The target is a polyketide cyclase/dehydrase from Pentapetalae.

Target sequence: MSSNQCGSSLVQTIDAPLSLVWSIIRRFDHPQAYKQFVKSCSLSFGDGDIGSVREVMVVSGLPAATSTERLDQLDDELHVMMVSIIGGDHRLVNYRSTVTLHEIDEEVSGGGKTVVVESYVVDVPDGSSKEDTCSFADMIIGCNLRSLARVTEKMAKL

Starting minibinder sequence: MTAKEFLELFAQGLKIIEKEMATLSEDNKYKVRMSNLKVGPKYLDLVQENEDDPEMIKEILKEFGEAIDAISGFVAELLEEENQ

Folding the sequences together gives this model.
Amino acid sequence: MSSNQCGSSLVQTIDAPLSLVWSIIRRFDHPQAYKQFVKSCSLSFGDGDIGSVREVMVVSGLPAATSTERLDQLDDELHVMMVSIIGGDHRLVNYRSTVTLHEIDEEVSGGGKTVVVESYVVDVPDGSSKEDTCSFADMIIGCNLRSLARVTEKMAKL
Amino acid sequence: MTAKEFLELFAQGLKIIEKEMATLSEDNKYKVRMSNLKVGPKYLDLVQENEDDPEMIKEILKEFGEAIDAISGFVAELLEEENQ
Repeated sequence: MSSNQCGSSLVQTIDAPLSLVWSIIRRFDHPQAYKQFVKSCSLSFGDGDIGSVREVMVVSGLPAATSTERLDQLDDELHVMMVSIIGGDHRLVNYRSTVTLHEIDEEVSGGGKTVVVESYVVDVPDGSSKEDTCSFADMIIGCNLRSLARVTEKMAKL
Repeated sequence: MTAKEFLELFAQGLKIIEKEMATLSEDNKYKVRMSNLKVGPKYLDLVQENEDDPEMIKEILKEFGEAIDAISGFVAELLEEENQ
């Protein structure tokens, strides 16, 4: 009962070099570079490195209003970013995610491709179903990853 | 219209829904907010795919407006049920 959890992994292929995609997703204090539902973001603790906390304001009308999030890991060599949601006005409890980037070398035309994997685990509150909880998280992550792909693919073509 | 202008109107559309549902129970507000999340990303994806086509973005806005109108209808039904 107390370990009632759900999780998922979402995969996004991006037609842009890994270094470009990483340069955008690693900006802990600026998720609005690709997250279209973020109205504003500011650091409430730290300077953007591991242990920093960001306060995210979400556009009105969604099942989240604010989110308080901590950067647990940022590895620029392995391209690993881990974030926990530690508070805010939403129904996600103990949400923690891991993002990894992987490079795909292509022989044709000189641009590399990137695979982004975002995995998460979250608690399922009493009275909620695993399906409802993970459906909400999957919709947000999917939207964010599709936007990341479009933003970085446009940047790669410039 | 530009993609930035669309995003402003997108946010305003959701804000109108929030005002319309102000007196609903928290459970019904959540249902409406989930409906917004199920509908909204489609239009954001379409705008990003067509950001260099201002006339297409105008057409996407019209379709988004129709979707918002449908959600407003859902809100009105919930308000009617709660006020009986």

All structures and effects described here come from computation, not from experiment.

Problem 1. What does D45E, in the binder's second helix, do to the starting design?

Solution. It is predicted to weaken binding. The binder's Asp45 forms salt bridges with the target's Arg146 and Arg150, whereas glutamate touches both but pairs only with Arg146. The charge is unchanged, so the longer side chain probably places it less well.

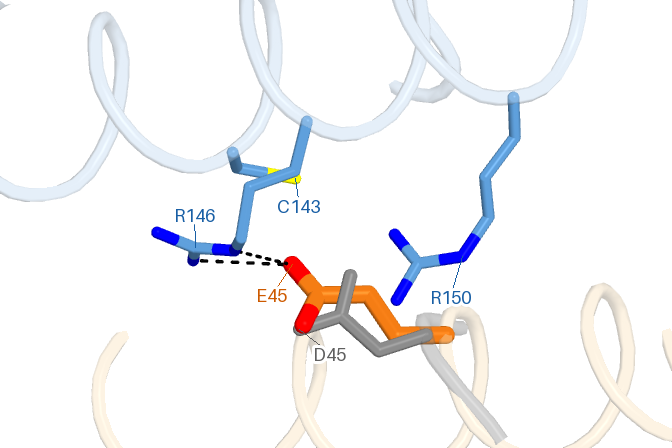
D45E beside the target's Cys143, Arg146 and Arg150, with the old side chain in gray, the new one in orange and target residues in blue. Here and below, any dashes link polar atoms that lie close in one sampled model; only those that persist from model to model count as bonds in the text.

Problem 2. How does E18Q, in the first helix, compare with the start?

Solution. The variant is expected to be a stronger binder. Glu18 rests against the target's Gly61, while glutamine only grazes Ser60 and Gly61. The benefit may come from removing a negative charge beside this loop's backbone carbonyls. E18Q is carried forward.

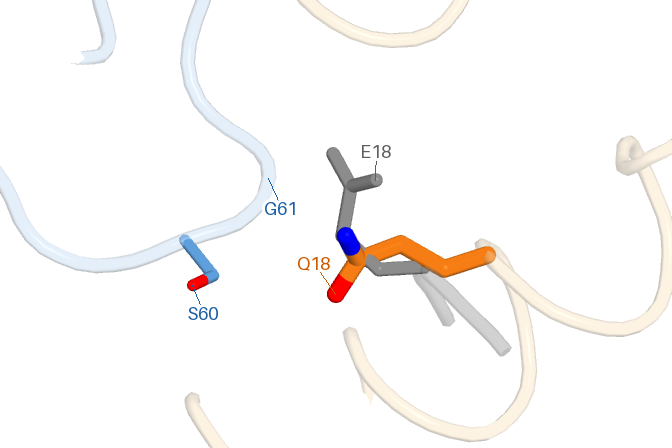
E18Q next to the target's Ser60 and Gly61.

Problem 3. What happens when Q48M + S72R, in the second and third helices, is added to the best design so far?

Solution. The pair is predicted to weaken binding greatly. Methionine lies against the target's Arg150 as Gln48 does, but lacks its hydrogen-bonding amide. Binder position 72 makes no lasting contact either way, and the binder's Leu37 loses the target's Leu62. Neither replacement can be blamed alone.

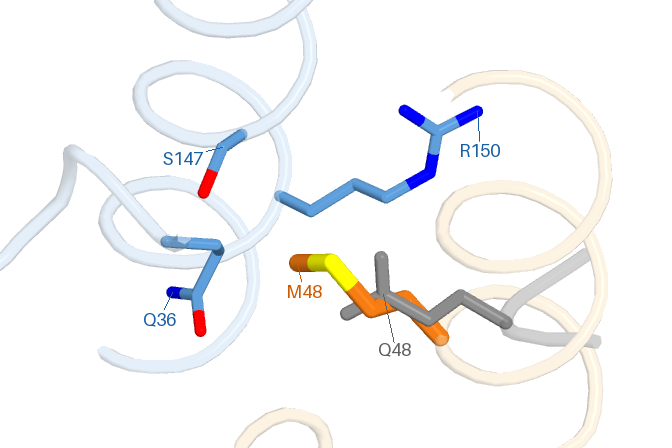
Q48M among the target's Gln36, Ser147 and Arg150.

Problem 4. What is the effect of A11D in the first helix?

Solution. A much weaker binder is expected. Ala11 has no persistent contact, and aspartate just brushes the target's Val59 and Ser60. The second helix gains contacts, but the binder's Leu7, Phe10 and Leu14 lose the target's Phe37, Leu62 and Gly61, respectively. A charge here seems to unsettle the first helix's hydrophobic packing.

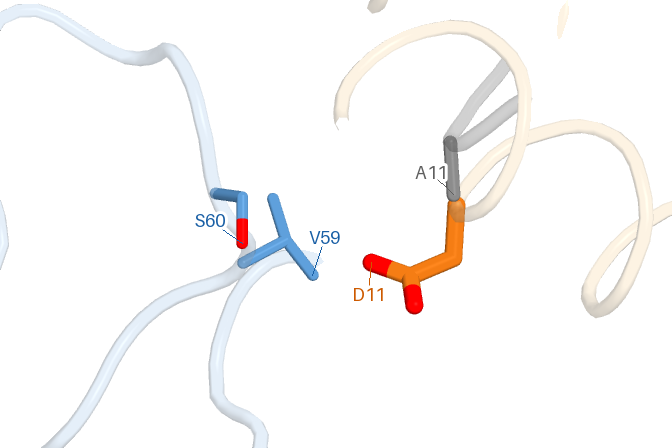
A11D near the target's Val59 and Ser60.

Problem 5. How does the design respond to Y30T in the second helix?

Solution. This step is predicted to weaken binding sharply. Tyr30 lies against the target's Pro63 and Arg91, and with threonine the binder cannot be placed reliably. A short side chain presumably cannot replace the broad surface that the ring offers to proline and arginine.

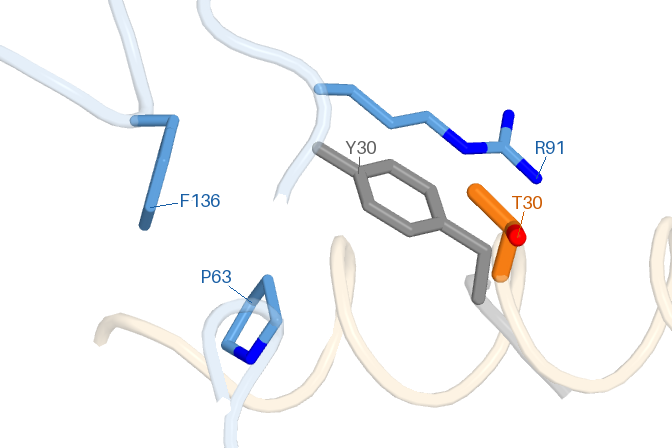
Y30T overlaid on the earlier design's pose, with the target's Pro63, Arg91 and Phe136.

Problem 6. What follows from K38W, midway along the second helix?

Solution. The variant is expected to be a far weaker binder. Lys38 leans on the target's Met139, likely through its flexible hydrocarbon stem. The tryptophan variant yields no trustworthy model of the complex, so crowding by the rigid ring is only a possible cause.

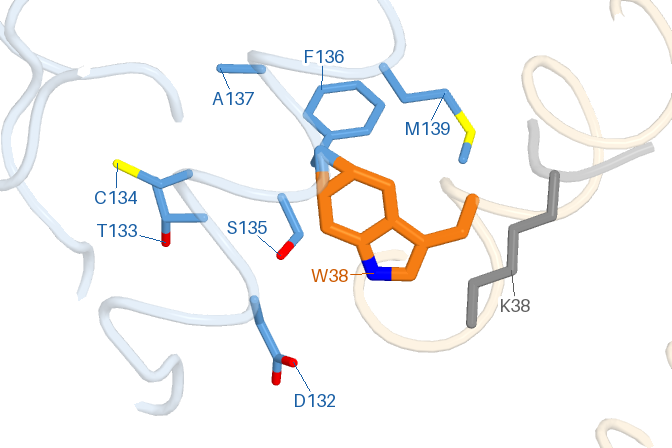
K38W with the target's Asp132 through Ala137 and Met139.

Problem 7. What does L7V, early in the first helix, do?

Solution. It is predicted to strengthen binding. Leu7 touches the target's Phe37, and valine touches Gln36 as well. The binder's Ala3 and Leu14 now reach the target's Gln36 and Leu62, and its Gln48 hydrogen-bonds to Ser147, although its Asp27 loses a salt bridge to Arg91. The smaller side chain may let the helix settle closer. L7V joins E18Q in the best design so far.

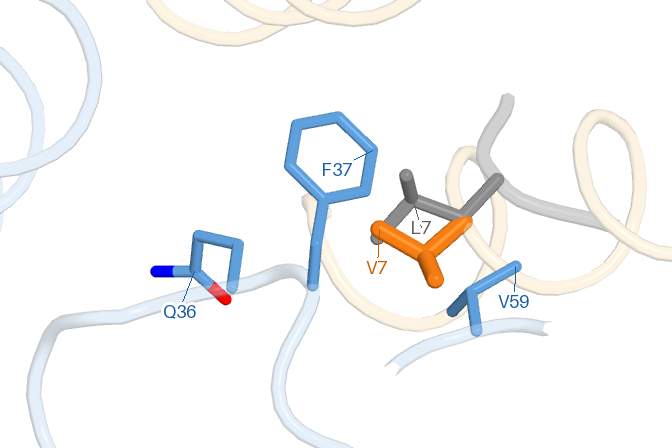
L7V beside the target's Gln36, Phe37 and Val59.

Problem 8. How does G40L, in the second helix, fare?

Solution. Binding is predicted to weaken greatly. Gly40 scarcely meets the target's Phe37, while leucine presses against Phe37 and Leu62. The binder's Val7 shifts from Phe37 to the target's Val59, its Phe10 also loses Phe37, and its Leu14 loses Leu62. The added bulk appears to displace the first helix from the same patch.

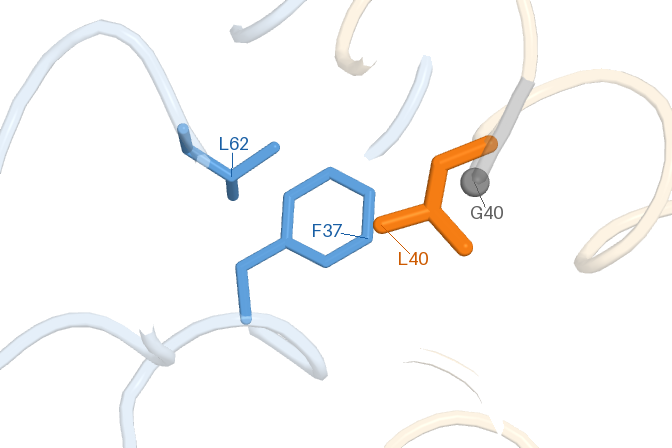
G40L with the target's Phe37 and Leu62.

Problem 9. What comes of M21L in the first helix?

Solution. A weaker binder is expected. Neither side chain holds a contact with the target, and the binder's Asp27 regains its salt bridge with the target's Arg91. The contacts do not explain this result.

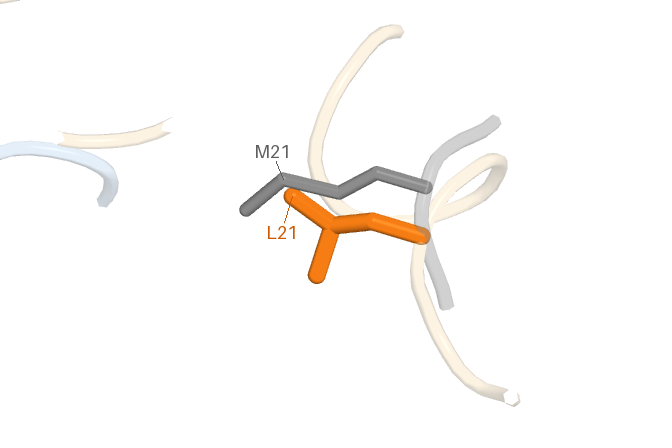
M21L, with no target residue near enough to draw.

Problem 10. What is the effect of D27A + E51V, in the second helix and the loop after it?

Solution. Together they are predicted to weaken binding severely. Asp27 lightly touches the target's Arg91, and Glu51 forms a salt bridge with its Lys154. No dependable bound arrangement emerges for the variant. Losing acids that face basic residues is a plausible cause, but the step does not separate the replacements.

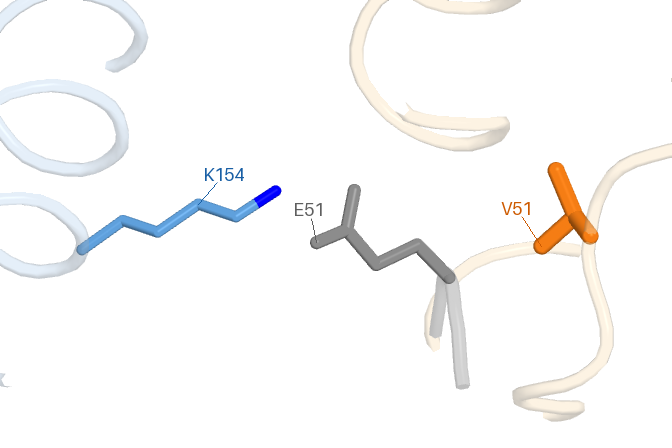
E51V overlaid on the earlier design's pose, with the target's Lys154.

Problem 11. What does Q18S, in the first helix, change?

Solution. Predicted binding stays about the same. In the best design so far, Gln18 hydrogen-bonds to the target's Ser60 and rests on Gly61, whereas serine only skims Gly61. This suggests that being neutral matters more here than making those contacts. Gln18 is retained.

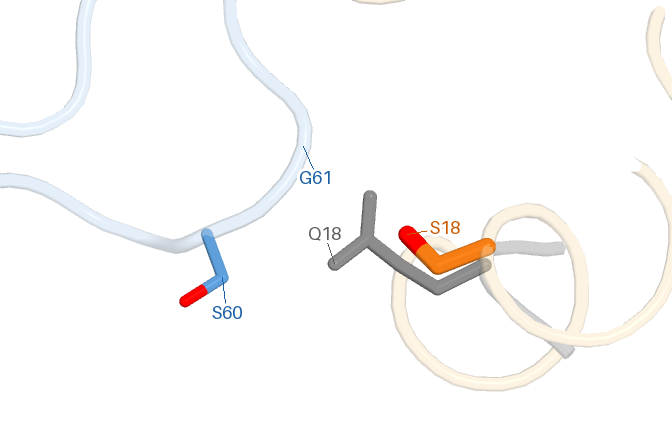
Q18S next to the target's Ser60 and Gly61.

Problem 12. How does A11D behave now that the binder carries Val7?

Solution. It is again expected to give a much weaker binder. Ala11 grazes the target's Val59, while aspartate forms a salt bridge with Lys39 and hydrogen bonds with Ser60. Despite these and other gains, the binder's Ala3 and Val7 lose the target's Gln36, Val7 also loses Phe37, and the binder's Lys15 approaches the like-charged Lys39. The new polar contacts apparently cannot repay the disturbed packing.

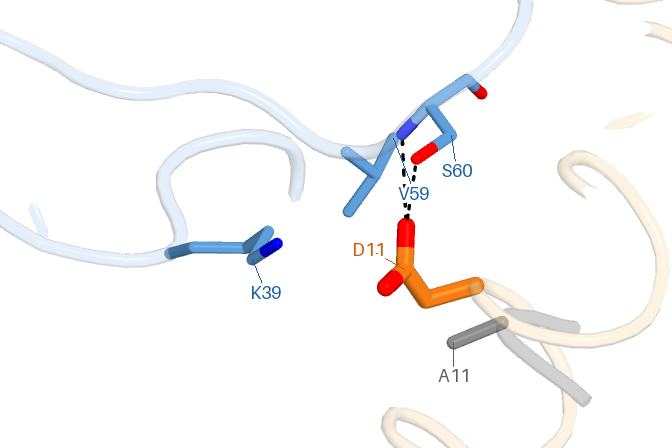
A11D with the target's Lys39, Val59 and Ser60.

Problem 13. What happens with D45W in the second helix?

Solution. This replacement is predicted to weaken binding greatly. Asp45's salt bridges to the target's Arg146 and Arg150 give way to tryptophan lying on Gly142 and Cys143. The binder's Leu37 and Gln48 also lose the target's Met139 and Arg150, respectively. Taken with D45E, this suggests that the site suits a short, acidic side chain.

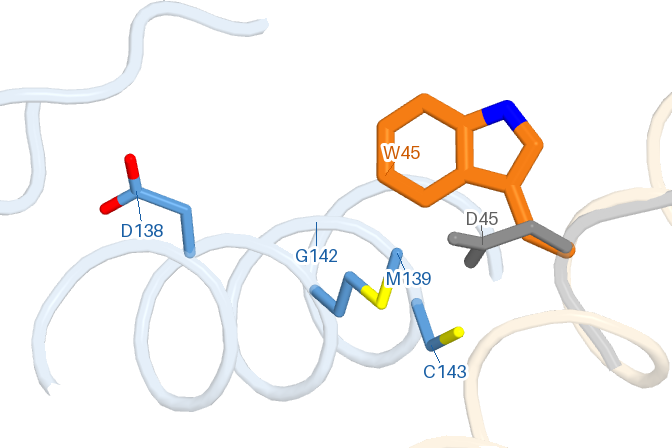
D45W, with the old binder overlaid on the new pose, beside the target's Asp138, Met139, Gly142 and Cys143.

Problem 14. How does L44F + S72R, in the second and third helices, turn out?

Solution. The result is expected to be a far weaker binder. Phenylalanine keeps Leu44's contacts with the target's Gln36 and Phe37, and binder position 72 still has no stable partner. The binder's Asp27 pairs with Arg91 again, but its Ala3 and Val7 lose Gln36 and its Leu14 loses Leu62. The ring may crowd the first helix, yet S72R is also part of step 3 and cannot be cleared.

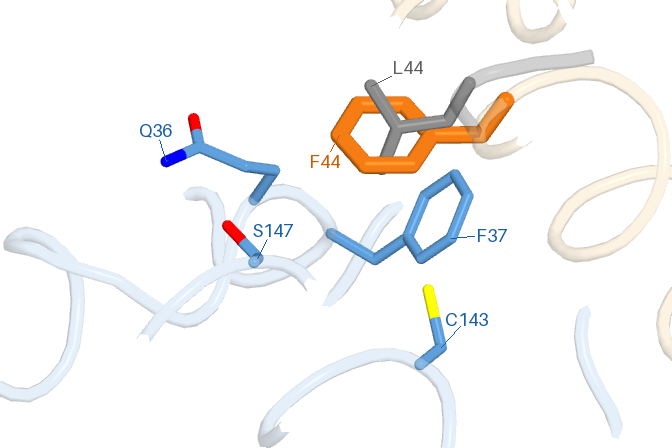
L44F among the target's Gln36, Phe37, Cys143 and Ser147.

Problem 15. What does P41V + E49D, both in the second helix, do?

Solution. The pair is predicted to strengthen binding. Pro41 touches the target's Phe37 and Cys143, whereas valine touches Met139 and Cys143. Asp49 preserves Glu49's salt bridge with the target's Arg150, and the binder's Gln48 adds packing against Ser147. Replacing proline may regularize the helix while keeping the site nonpolar, though neither replacement is tested alone. Both are carried forward.

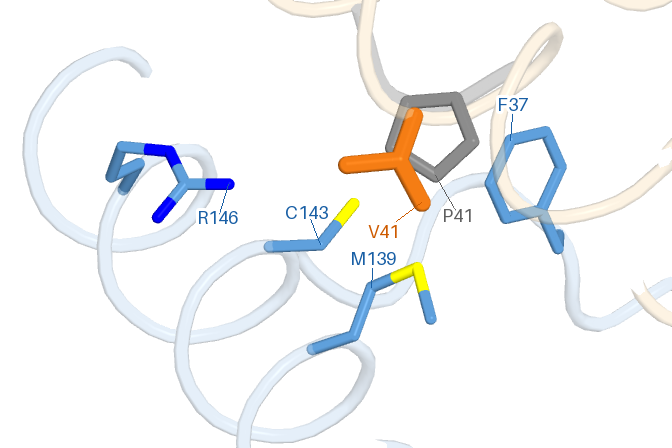
P41V with the target's Phe37, Met139, Cys143 and Arg146.

Problem 16. What is the effect of Q12R + E20Q in the first helix?

Solution. Binding is predicted to be essentially unchanged. Neither position engages the target steadily before or after, which probably explains the tolerance. The binder's Gln48 gains a hydrogen bond to the target's Gln36 without evident benefit, and the pair is not kept.

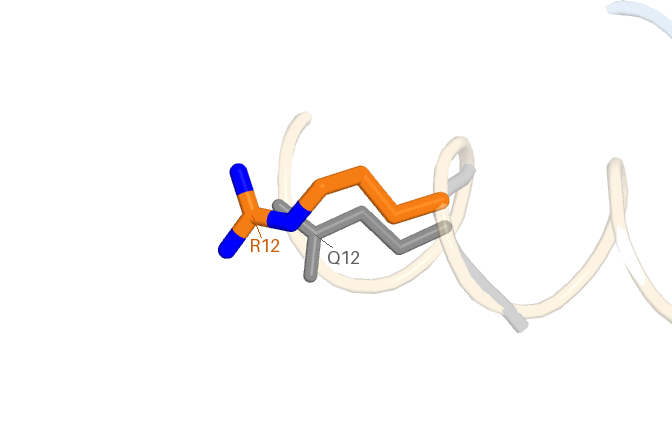
Q12R, with no target residue close enough to show.

The best design overall carries L7V + E18Q + P41V + E49D. Its interface is modelled with confidence, and it is expected to be a much stronger binder than the start.

Final sequence: MTAKEFVELFAQGLKIIQKEMATLSEDNKYKVRMSNLKVGVKYLDLVQDNEDDPEMIKEILKEFGEAIDAISGFVAELLEEENQ

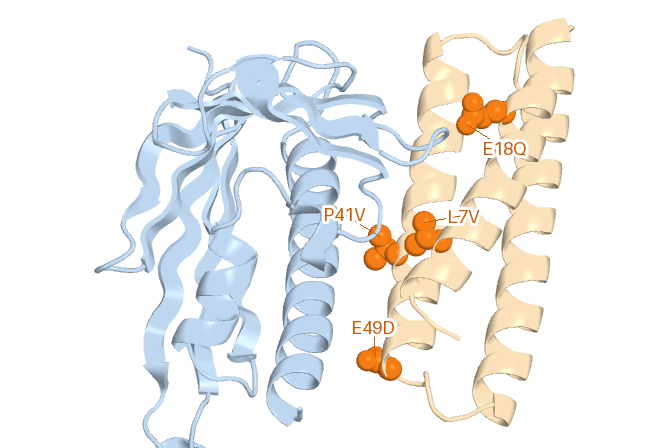
The final complex, with the target in pale blue, the binder in pale orange and side chains that differ from the start as orange spheres.

The predictions favor a nonpolar center in which the binder's Met34, Leu37 and Val41, with Lys38 alongside, cover the target's Leu62, Pro63, Phe136, Met139, Ile140 and Cys143. The binder's Val7, Phe10 and Leu44 gather around the target's Phe37, where a compact side chain at position 7 and glycine at 40 appear to leave room for close packing. Along the target's loop from Ser60 to Pro63, they favor a neutral polar residue at binder position 18 and an aromatic ring at 30, while the binder's unvaried Arg33 and Asn36 supply packing and a hydrogen bond to the target's backbone.

Opposite the target's Arg146, Arg150 and Lys154, the favored design presents Asp45, Asp49 and Glu51, with its Gln48 hydrogen-bonding to Ser147. The predictions disfavor negative charge at binder positions 11 and 18, bulky replacements at 38 and 40, longer side chains at 45 and leucine at 21. More broadly, they disfavor new contacts that cost the first helix its packing against the target.